Biochemist: A binder has to displace water from both exposed backbone and greasy side chains. How does that problem look on arylsulfatase AtsB?

Target: MQNIQRGMVPRICGRSYAIEARLHIPDGGAQGVIVANADFMGGFALWVDEQRHLHHTYSFLGVETYRQVSSEPLPTGDVTVRMLFDSHQPVAASGGRVTLWADDRLIGEGELPQTVPLAFTSYAGMDIGRDNGLVVDRGYEDKAPYAFTGTVTEVIFDLKPVHPEAARALHEHASVQAVGQGAAG

Starting 90-residue minibinder: GLFDFGNFMVKFIYYDDDNLISMTLRFEEDGTVTLTIETRDEDDPDDITETTYIFTGEEIEDDEDGDYYLLTDEDGNEYETNLAYIRRRR

Predicted structure:
Amino acid sequence: MQNIQRGMVPRICGRSYAIEARLHIPDGGAQGVIVANADFMGGFALWVDEQRHLHHTYSFLGVETYRQVSSEPLPTGDVTVRMLFDSHQPVAASGGRVTLWADDRLIGEGELPQTVPLAFTSYAGMDIGRDNGLVVDRGYEDKAPYAFTGTVTEVIFDLKPVHPEAARALHEHASVQAVGQGAAG
Amino acid sequence: GLFDFGNFMVKFIYYDDDNLISMTLRFEEDGTVTLTIETRDEDDPDDITETTYIFTGEEIEDDEDGDYYLLTDEDGNEYETNLAYIRRRR
Repeated sequence: MQNIQRGMVPRICGRSYAIEARLHIPDGGAQGVIVANADFMGGFALWVDEQRHLHHTYSFLGVETYRQVSSEPLPTGDVTVRMLFDSHQPVAASGGRVTLWADDRLIGEGELPQTVPLAFTSYAGMDIGRDNGLVVDRGYEDKAPYAFTGTVTEVIFDLKPVHPEAARALHEHASVQAVGQGAAG
Repeated sequence: GLFDFGNFMVKFIYYDDDNLISMTLRFEEDGTVTLTIETRDEDDPDDITETTYIFTGEEIEDDEDGDYYLLTDEDGNEYETNLAYIRRRR
């Protein structure tokens, strides 16, 4: 078996994308982190609060935090949640519109004013069902690792094509990062 | 959580030049982990290439570097993944 070494996160830079997760939420509810990734260049998290509202948190370079929260709680049972980022402009650091969905229902929306232009890396890997790494949102810091009390069975990153005007820089950076240092050692 | 085998998968769907790529890492209840890479040529959408790698997987807890999965293929080659990368062990 040859040549399967590769970086998987942060391939979300320089493009529109979606994060999708299939959940089971017990009748009594659920809360906690669905997926999280962070390092010194910022990160992102999709998580559920104590009132069962879906949150998307985006940390820009660790200096600014952008948040979108659903206006209604997630239903119980089997539900697919989605965060969609639609870039406003075809450039690397473009901001864009965020929408949050429970199955086919729009349950929240907001904006990212800007995005990290080249890459995310990962402090301790990307986590599913908790946040063991650098905490992405202080709103759950005192509950970290804030393990999801329901079930996460699938997480899908659906990445639209890289913006043409960003492609050269992103391609060069991805090549360097594939060879570069891991913070985890 | 990270250690919840059986019906867990993470998938990345993306374009790389003229190709649509689907990379799926699936964890099975019996400890099997599969990596499936599907490539569809945008210029010839009927030209589909699929490669599947099969591992036995073991979650490794590491307080300093974070948890990861040790993946061992049928030839005994070892790999690590923390869902942010996959790399060959030395």

Structural biologist: All structures and binding outcomes here are computed, not measured. The binder's first strand pairs with target strand T153 to L159, while other parts meet the target's N-terminal helix and a loop around M126.

Biochemist: What does the first step, Y15F/L35R/Y79P, do to the binder?

Structural biologist: Y15 rests on target P161; L35 and Y79 have no steady partners. The trio is predicted to impair binding. F15 keeps that contact, but the binder shifts, losing its salt bridge to target R130. Proline may disturb the binder's strand, though no swap is isolated.

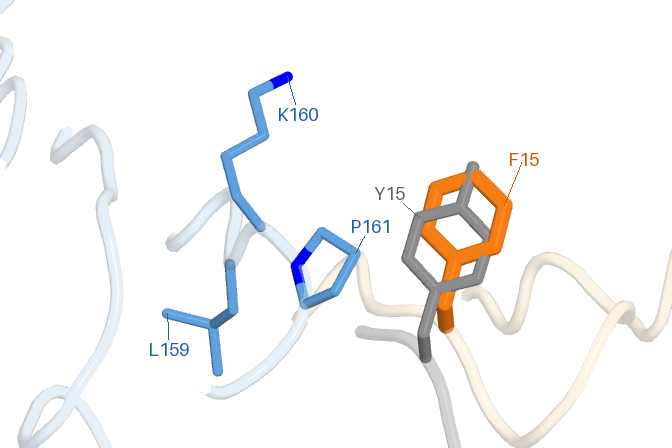
Y15F near target P161, with old side chains gray, new ones orange and target residues blue. The close-ups each come from a single predicted structure, whose polar contacts are dashed; some don't hold up in repeat predictions, and the text doesn't count them.

Biochemist: And K11Y/I86F?

Structural biologist: K11 pairs its backbone with target V155 and F157 and touches I156; I86 grazes target I4 and Q5. The variant is predicted to bind far worse. No reliable pose emerges, so the cause is unclear.

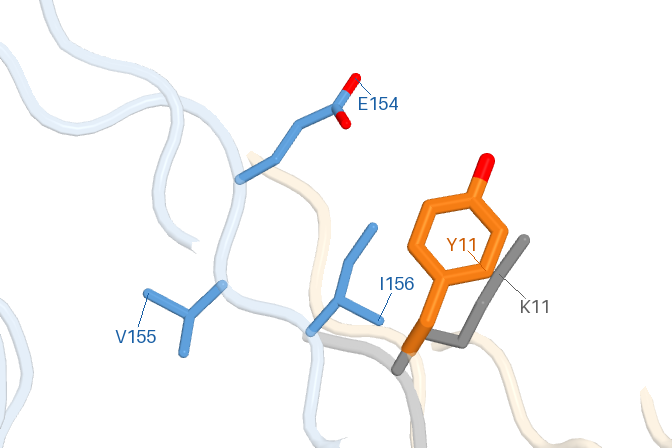
K11Y overlaid near target E154, V155 and I156.

Biochemist: Y14M/Y79P?

Structural biologist: Y14 lies against target R11 and L159, while Y79 lacks a partner. This is predicted to diminish binding. M14 only brushes L159 and the binder moves; the lost ring or the recurring proline could be responsible.

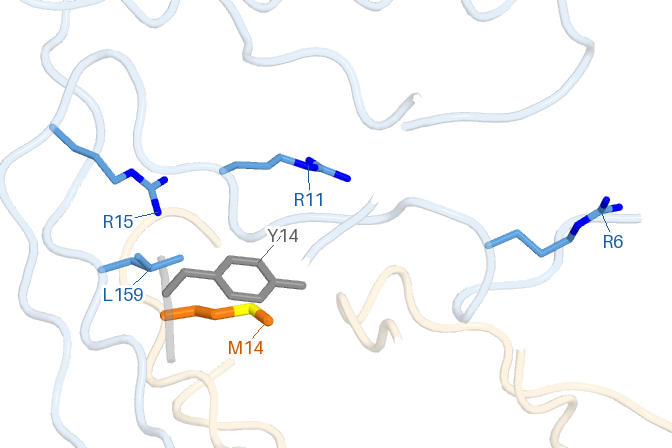
Y14M near target R11 and L159.

Biochemist: What about M23Q/A84Y?

Structural biologist: M23 touches target M8; A84 bonds to that residue's backbone and touches target V9. The pair is predicted to boost binding and becomes the incumbent, the design that subsequent swaps build on. Q23 hydrogen-bonds to target R6. Y84 contacts target V9, T121 and S122 and hydrogen-bonds to Q177 and the F120 backbone. The ring probably fills space alanine leaves empty, though Q23 may contribute.

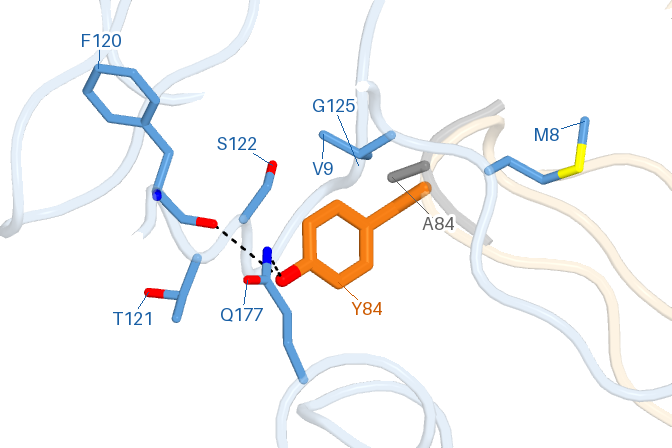
A84Y among target V9, F120, T121, S122 and Q177.

Biochemist: I54T/R87L?

Structural biologist: I54 grazes target M1, and R87 target I4 and Q5. The change is predicted to be deleterious. T54 has no partner, L87 skims target M8, and the shifted binder loses contacts with target I128, T151 and V152. Such marginal residues offer little explanation.

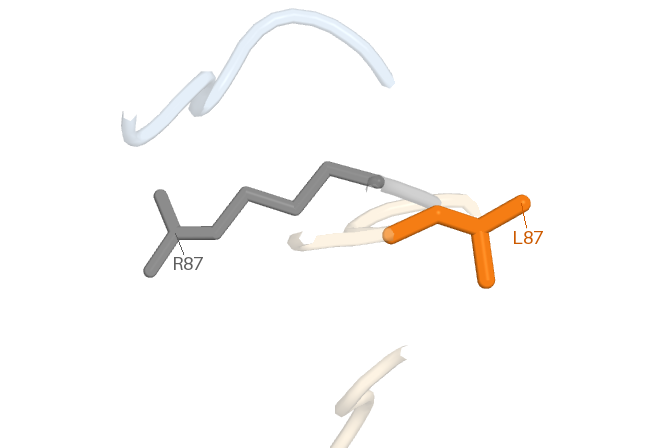
R87L in overlay, with no target residue close enough to draw.

Biochemist: K11Y/R90H?

Structural biologist: K11 sits in the paired strand beside target I156; R90 has no steady contact. Binding is predicted to be greatly impaired. The binder docks differently, with Y11 on target P10. Both K11Y variants fare badly, suggesting tyrosine disfavors the pairing, although neither tests it alone.

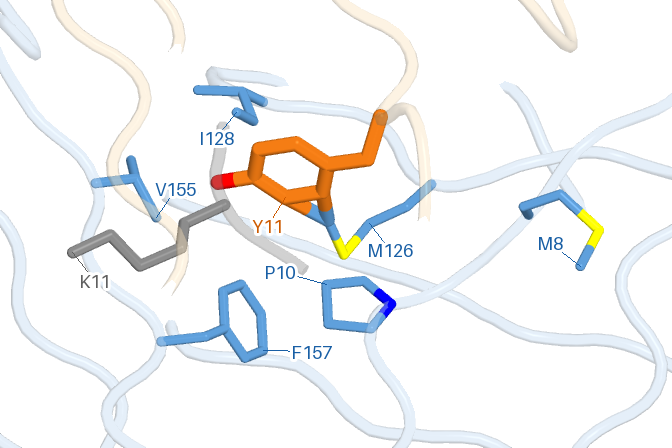
K11Y in overlay near target P10, V155 and F157.

Biochemist: L25P/R88M?

Structural biologist: L25 contacts target M8, and R88 brushes target N3 and I4. Together they are predicted to diminish binding sharply, leaving no dependable pose. Proline lacks a backbone NH and may disrupt the binder's sheet.

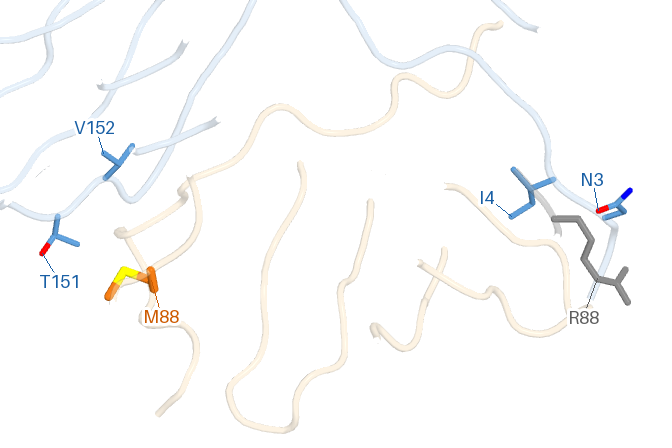
R88M overlaid near target N3 and I4.

Biochemist: F55K/R88I?

Structural biologist: F55 covers target M1 and I4, with R88 at the fringe. This too is predicted to bind much worse. The pose is uncertain, but a charged lysine would plausibly suit that greasy patch poorly.

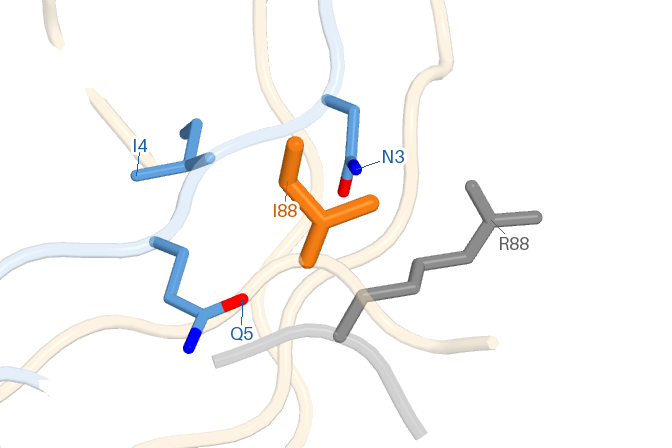
R88I overlaid near target N3, I4 and Q5.

Biochemist: I13G/Y15K?

Structural biologist: I13 touches target I156 and pairs with F157 and L159; Y15 meets target P161. These are predicted to be strongly deleterious. In a different pose, K15 still meets P161, but G13 keeps only the L159 pairing. Glycine probably loosens the strand as well as removing packing.

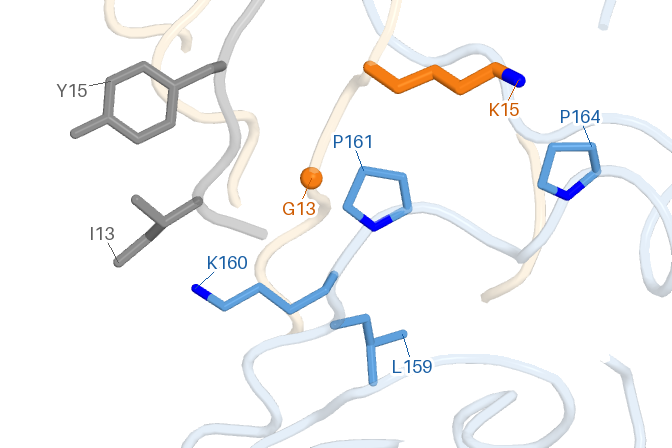
I13G/Y15K in overlay near target L159, K160 and P161.

Biochemist: L83V/R90T?

Structural biologist: L83 spans target M126 and I128, while R90 remains unpartnered. The swaps are predicted to impair binding severely. The binder shifts and V83 reaches only I128, perhaps because valine is too short.

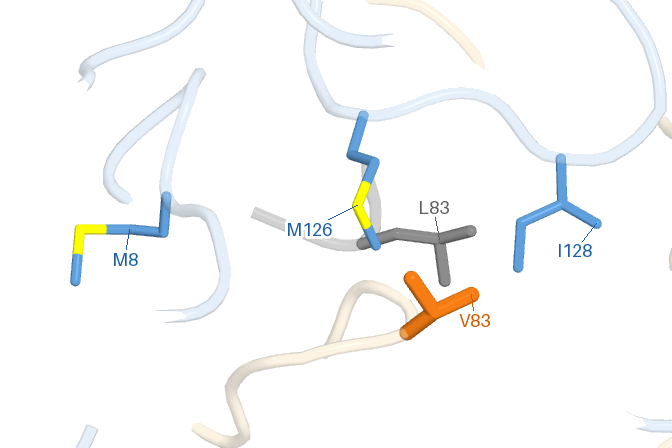
L83V near target M126 and I128.

Biochemist: F8Y/Y84D?

Structural biologist: F8 nestles against target I128 and V152 through V155; Y84 lies on target V9, T121 and S122. The result is predicted to bind far worse, with no credible pose. Burying either a hydroxyl or a carboxylate could be costly.

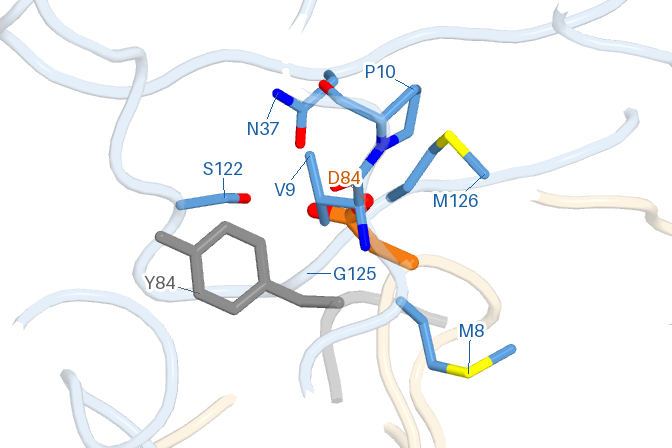
Y84D overlaid near target V9, P10 and S122.

Biochemist: F5R/V10L?

Structural biologist: F5 touches target G129, T151 and V152; V10 touches target V155. The combination is predicted to improve binding and is the new incumbent. R5 hydrogen-bonds to the target I128 backbone, while L10 reaches target M126, V155 and F157. Leucine's extra length probably fills this hydrophobic patch better, but either swap could explain the gain.

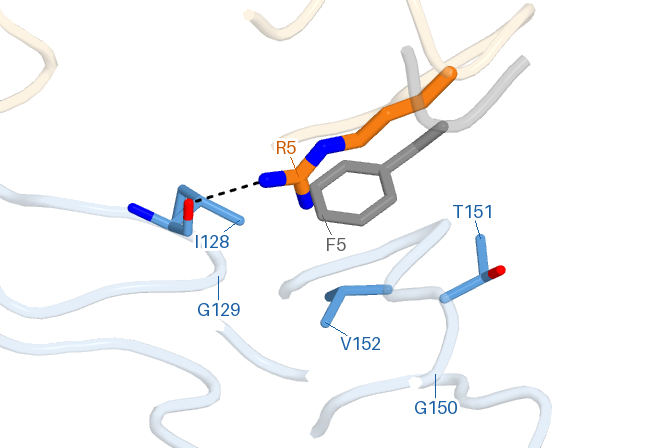
F5R near target I128, G129 and T151.

Biochemist: Y53M/F55I/I86L?

Structural biologist: Y53 and F55 contact target M1. I86 touches target I4 and M8, and its backbone bonds to target Q5. The set is predicted to be highly deleterious. The binder shifts and all three lose steady contact, perhaps because the two rings help hold the target's N-terminus.

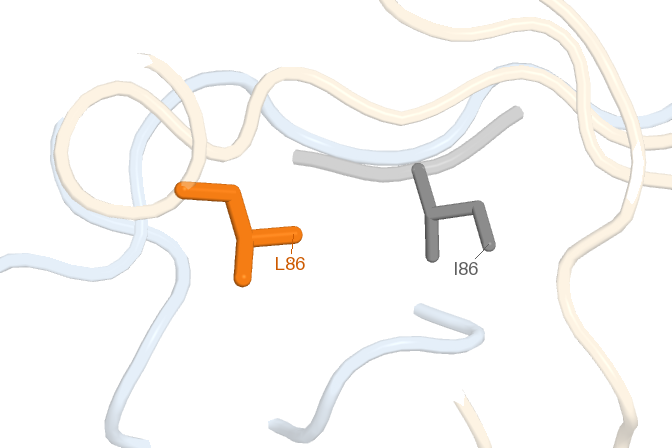
I86L in overlay, with no target residue within drawing range.

Biochemist: M9N/Y84F/I86L?

Structural biologist: M9 pairs with target T153 and V155 and touches E154 and I156. Y84 bonds to the target F120 backbone amid broad packing, and I86 sits as before. This is predicted to be beneficial and takes over as incumbent. N9 keeps the pairing and adds a hydrogen bond to E154, a possible source of the gain. F84 keeps the packing, so the hydroxyl seems dispensable. L86 contacts target I4 and M8, which points suspicion for the previous step toward the lost rings.

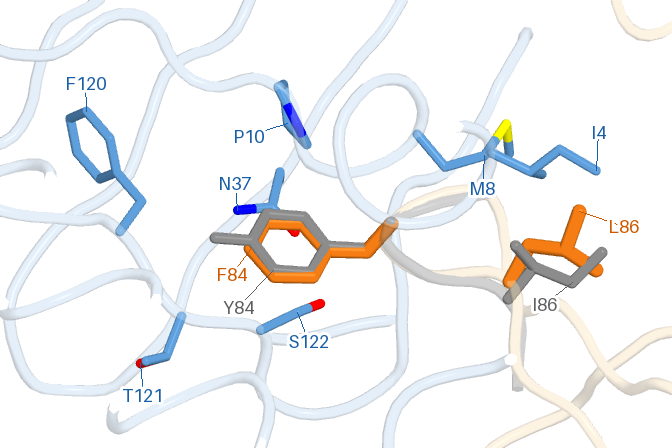
Y84F/I86L near target I4, M8, P10 and F120.

Biochemist: F8R/Y79W?

Structural biologist: F8 still occupies its site by target I128 and V152; Y79 now touches target M1. The pair is predicted to diminish binding greatly. The binder docks differently, R8 bonds to the V152 backbone, and W79 has no partner. That bond probably cannot replace the ring's packing.

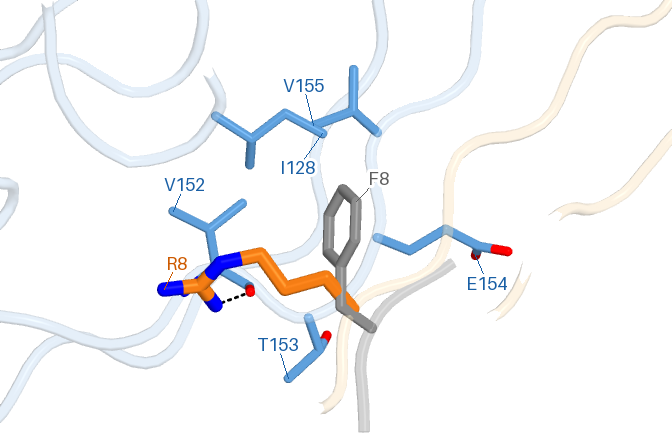
F8R near target I128 and V152 through V155.

Biochemist: F8N/R88Q?

Structural biologist: F8 has that same site, and R88 now lacks steady contact. Binding is predicted to be much worse. Q88 meets target T151 in a shifted pose, but N8 only skims target V152 and T153, apparently too small and polar.

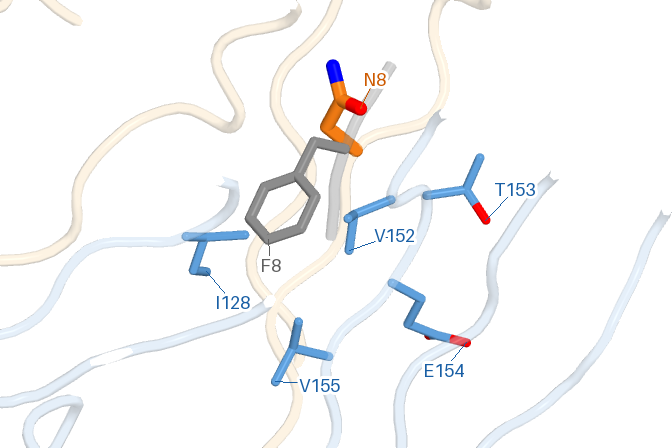
F8N near target V152 and T153.

Biochemist: L25W/F55V/R90Y?

Structural biologist: L25 touches target M8, F55 touches target M1, and R90 is free. These are predicted to impair binding. In a new pose, W25 retains M8, while V55 and Y90 lack partners. Added bulk at 25 or the lost ring at 55 may be responsible.

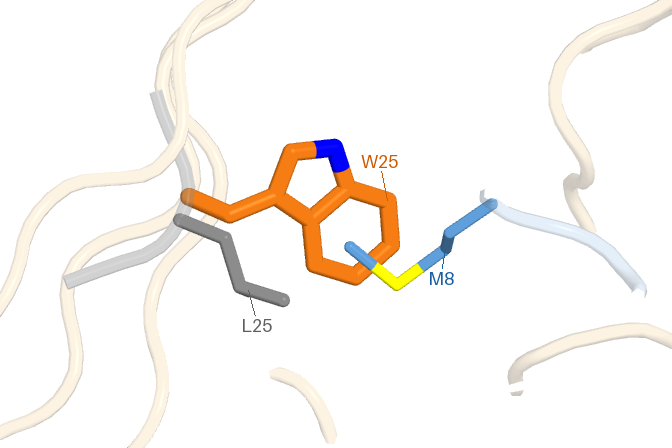
L25W beside target M8.

Biochemist: F8H/F12Y?

Structural biologist: F8 lies along the target strand; F12 contacts target G7, M8, P10 and F157. The variant is predicted to bind far worse. After a shift, H8 keeps only target T153, and Y12 only P10 and F157. Both rings become more polar, which probably suits these sites poorly.

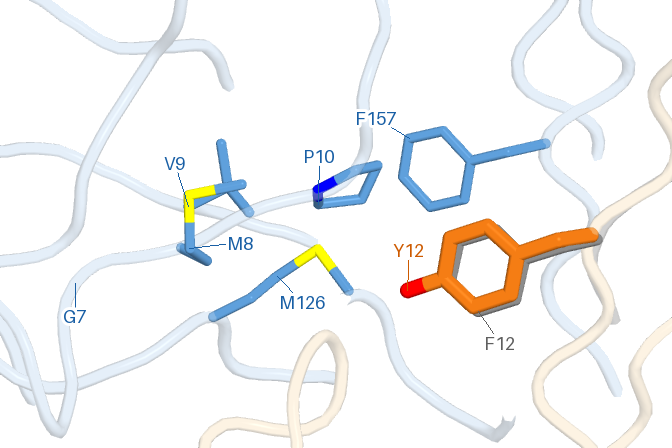
F12Y near target G7, M8, P10 and F157.

Biochemist: Which design comes out best?

Structural biologist: The one carrying F5R/M9N/V10L/M23Q/A84F/I86L. It is predicted to bind far better than the start, with a confidently modelled interface.

Final sequence: GLFDRGNFNLKFIYYDDDNLISQTLRFEEDGTVTLTIETRDEDDPDDITETTYIFTGEEIEDDEDGDYYLLTDEDGNEYETNLFYLRRRR

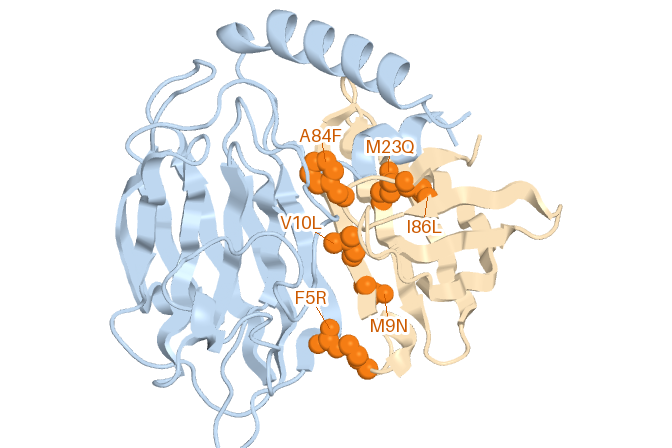
The final complex, target pale blue and binder pale orange, with side chains that differ from the start as orange spheres.

Biochemist: So what does this target want?

Structural biologist: The predictions favor an intact binder strand, with N9, K11 and I13 pairing along target T153 to L159. Hydrophobic side chains support it: F8 by target I128 and V152, L10 on target M126 and F157, and F12 by target M8 and P10. They also favor L83 on target M126, an aromatic at 84 near target F120, and Y53, F55, L25 and L86 over target M1, I4 and M8. Polar groups fit where they find partners, as R5, N9 and Q23 do.

They disfavor polar replacements for F8, tyrosine at 11, shrinking 55 or 83, and proline or glycine within strands. Every step combines swaps, so each single-position preference remains an inference.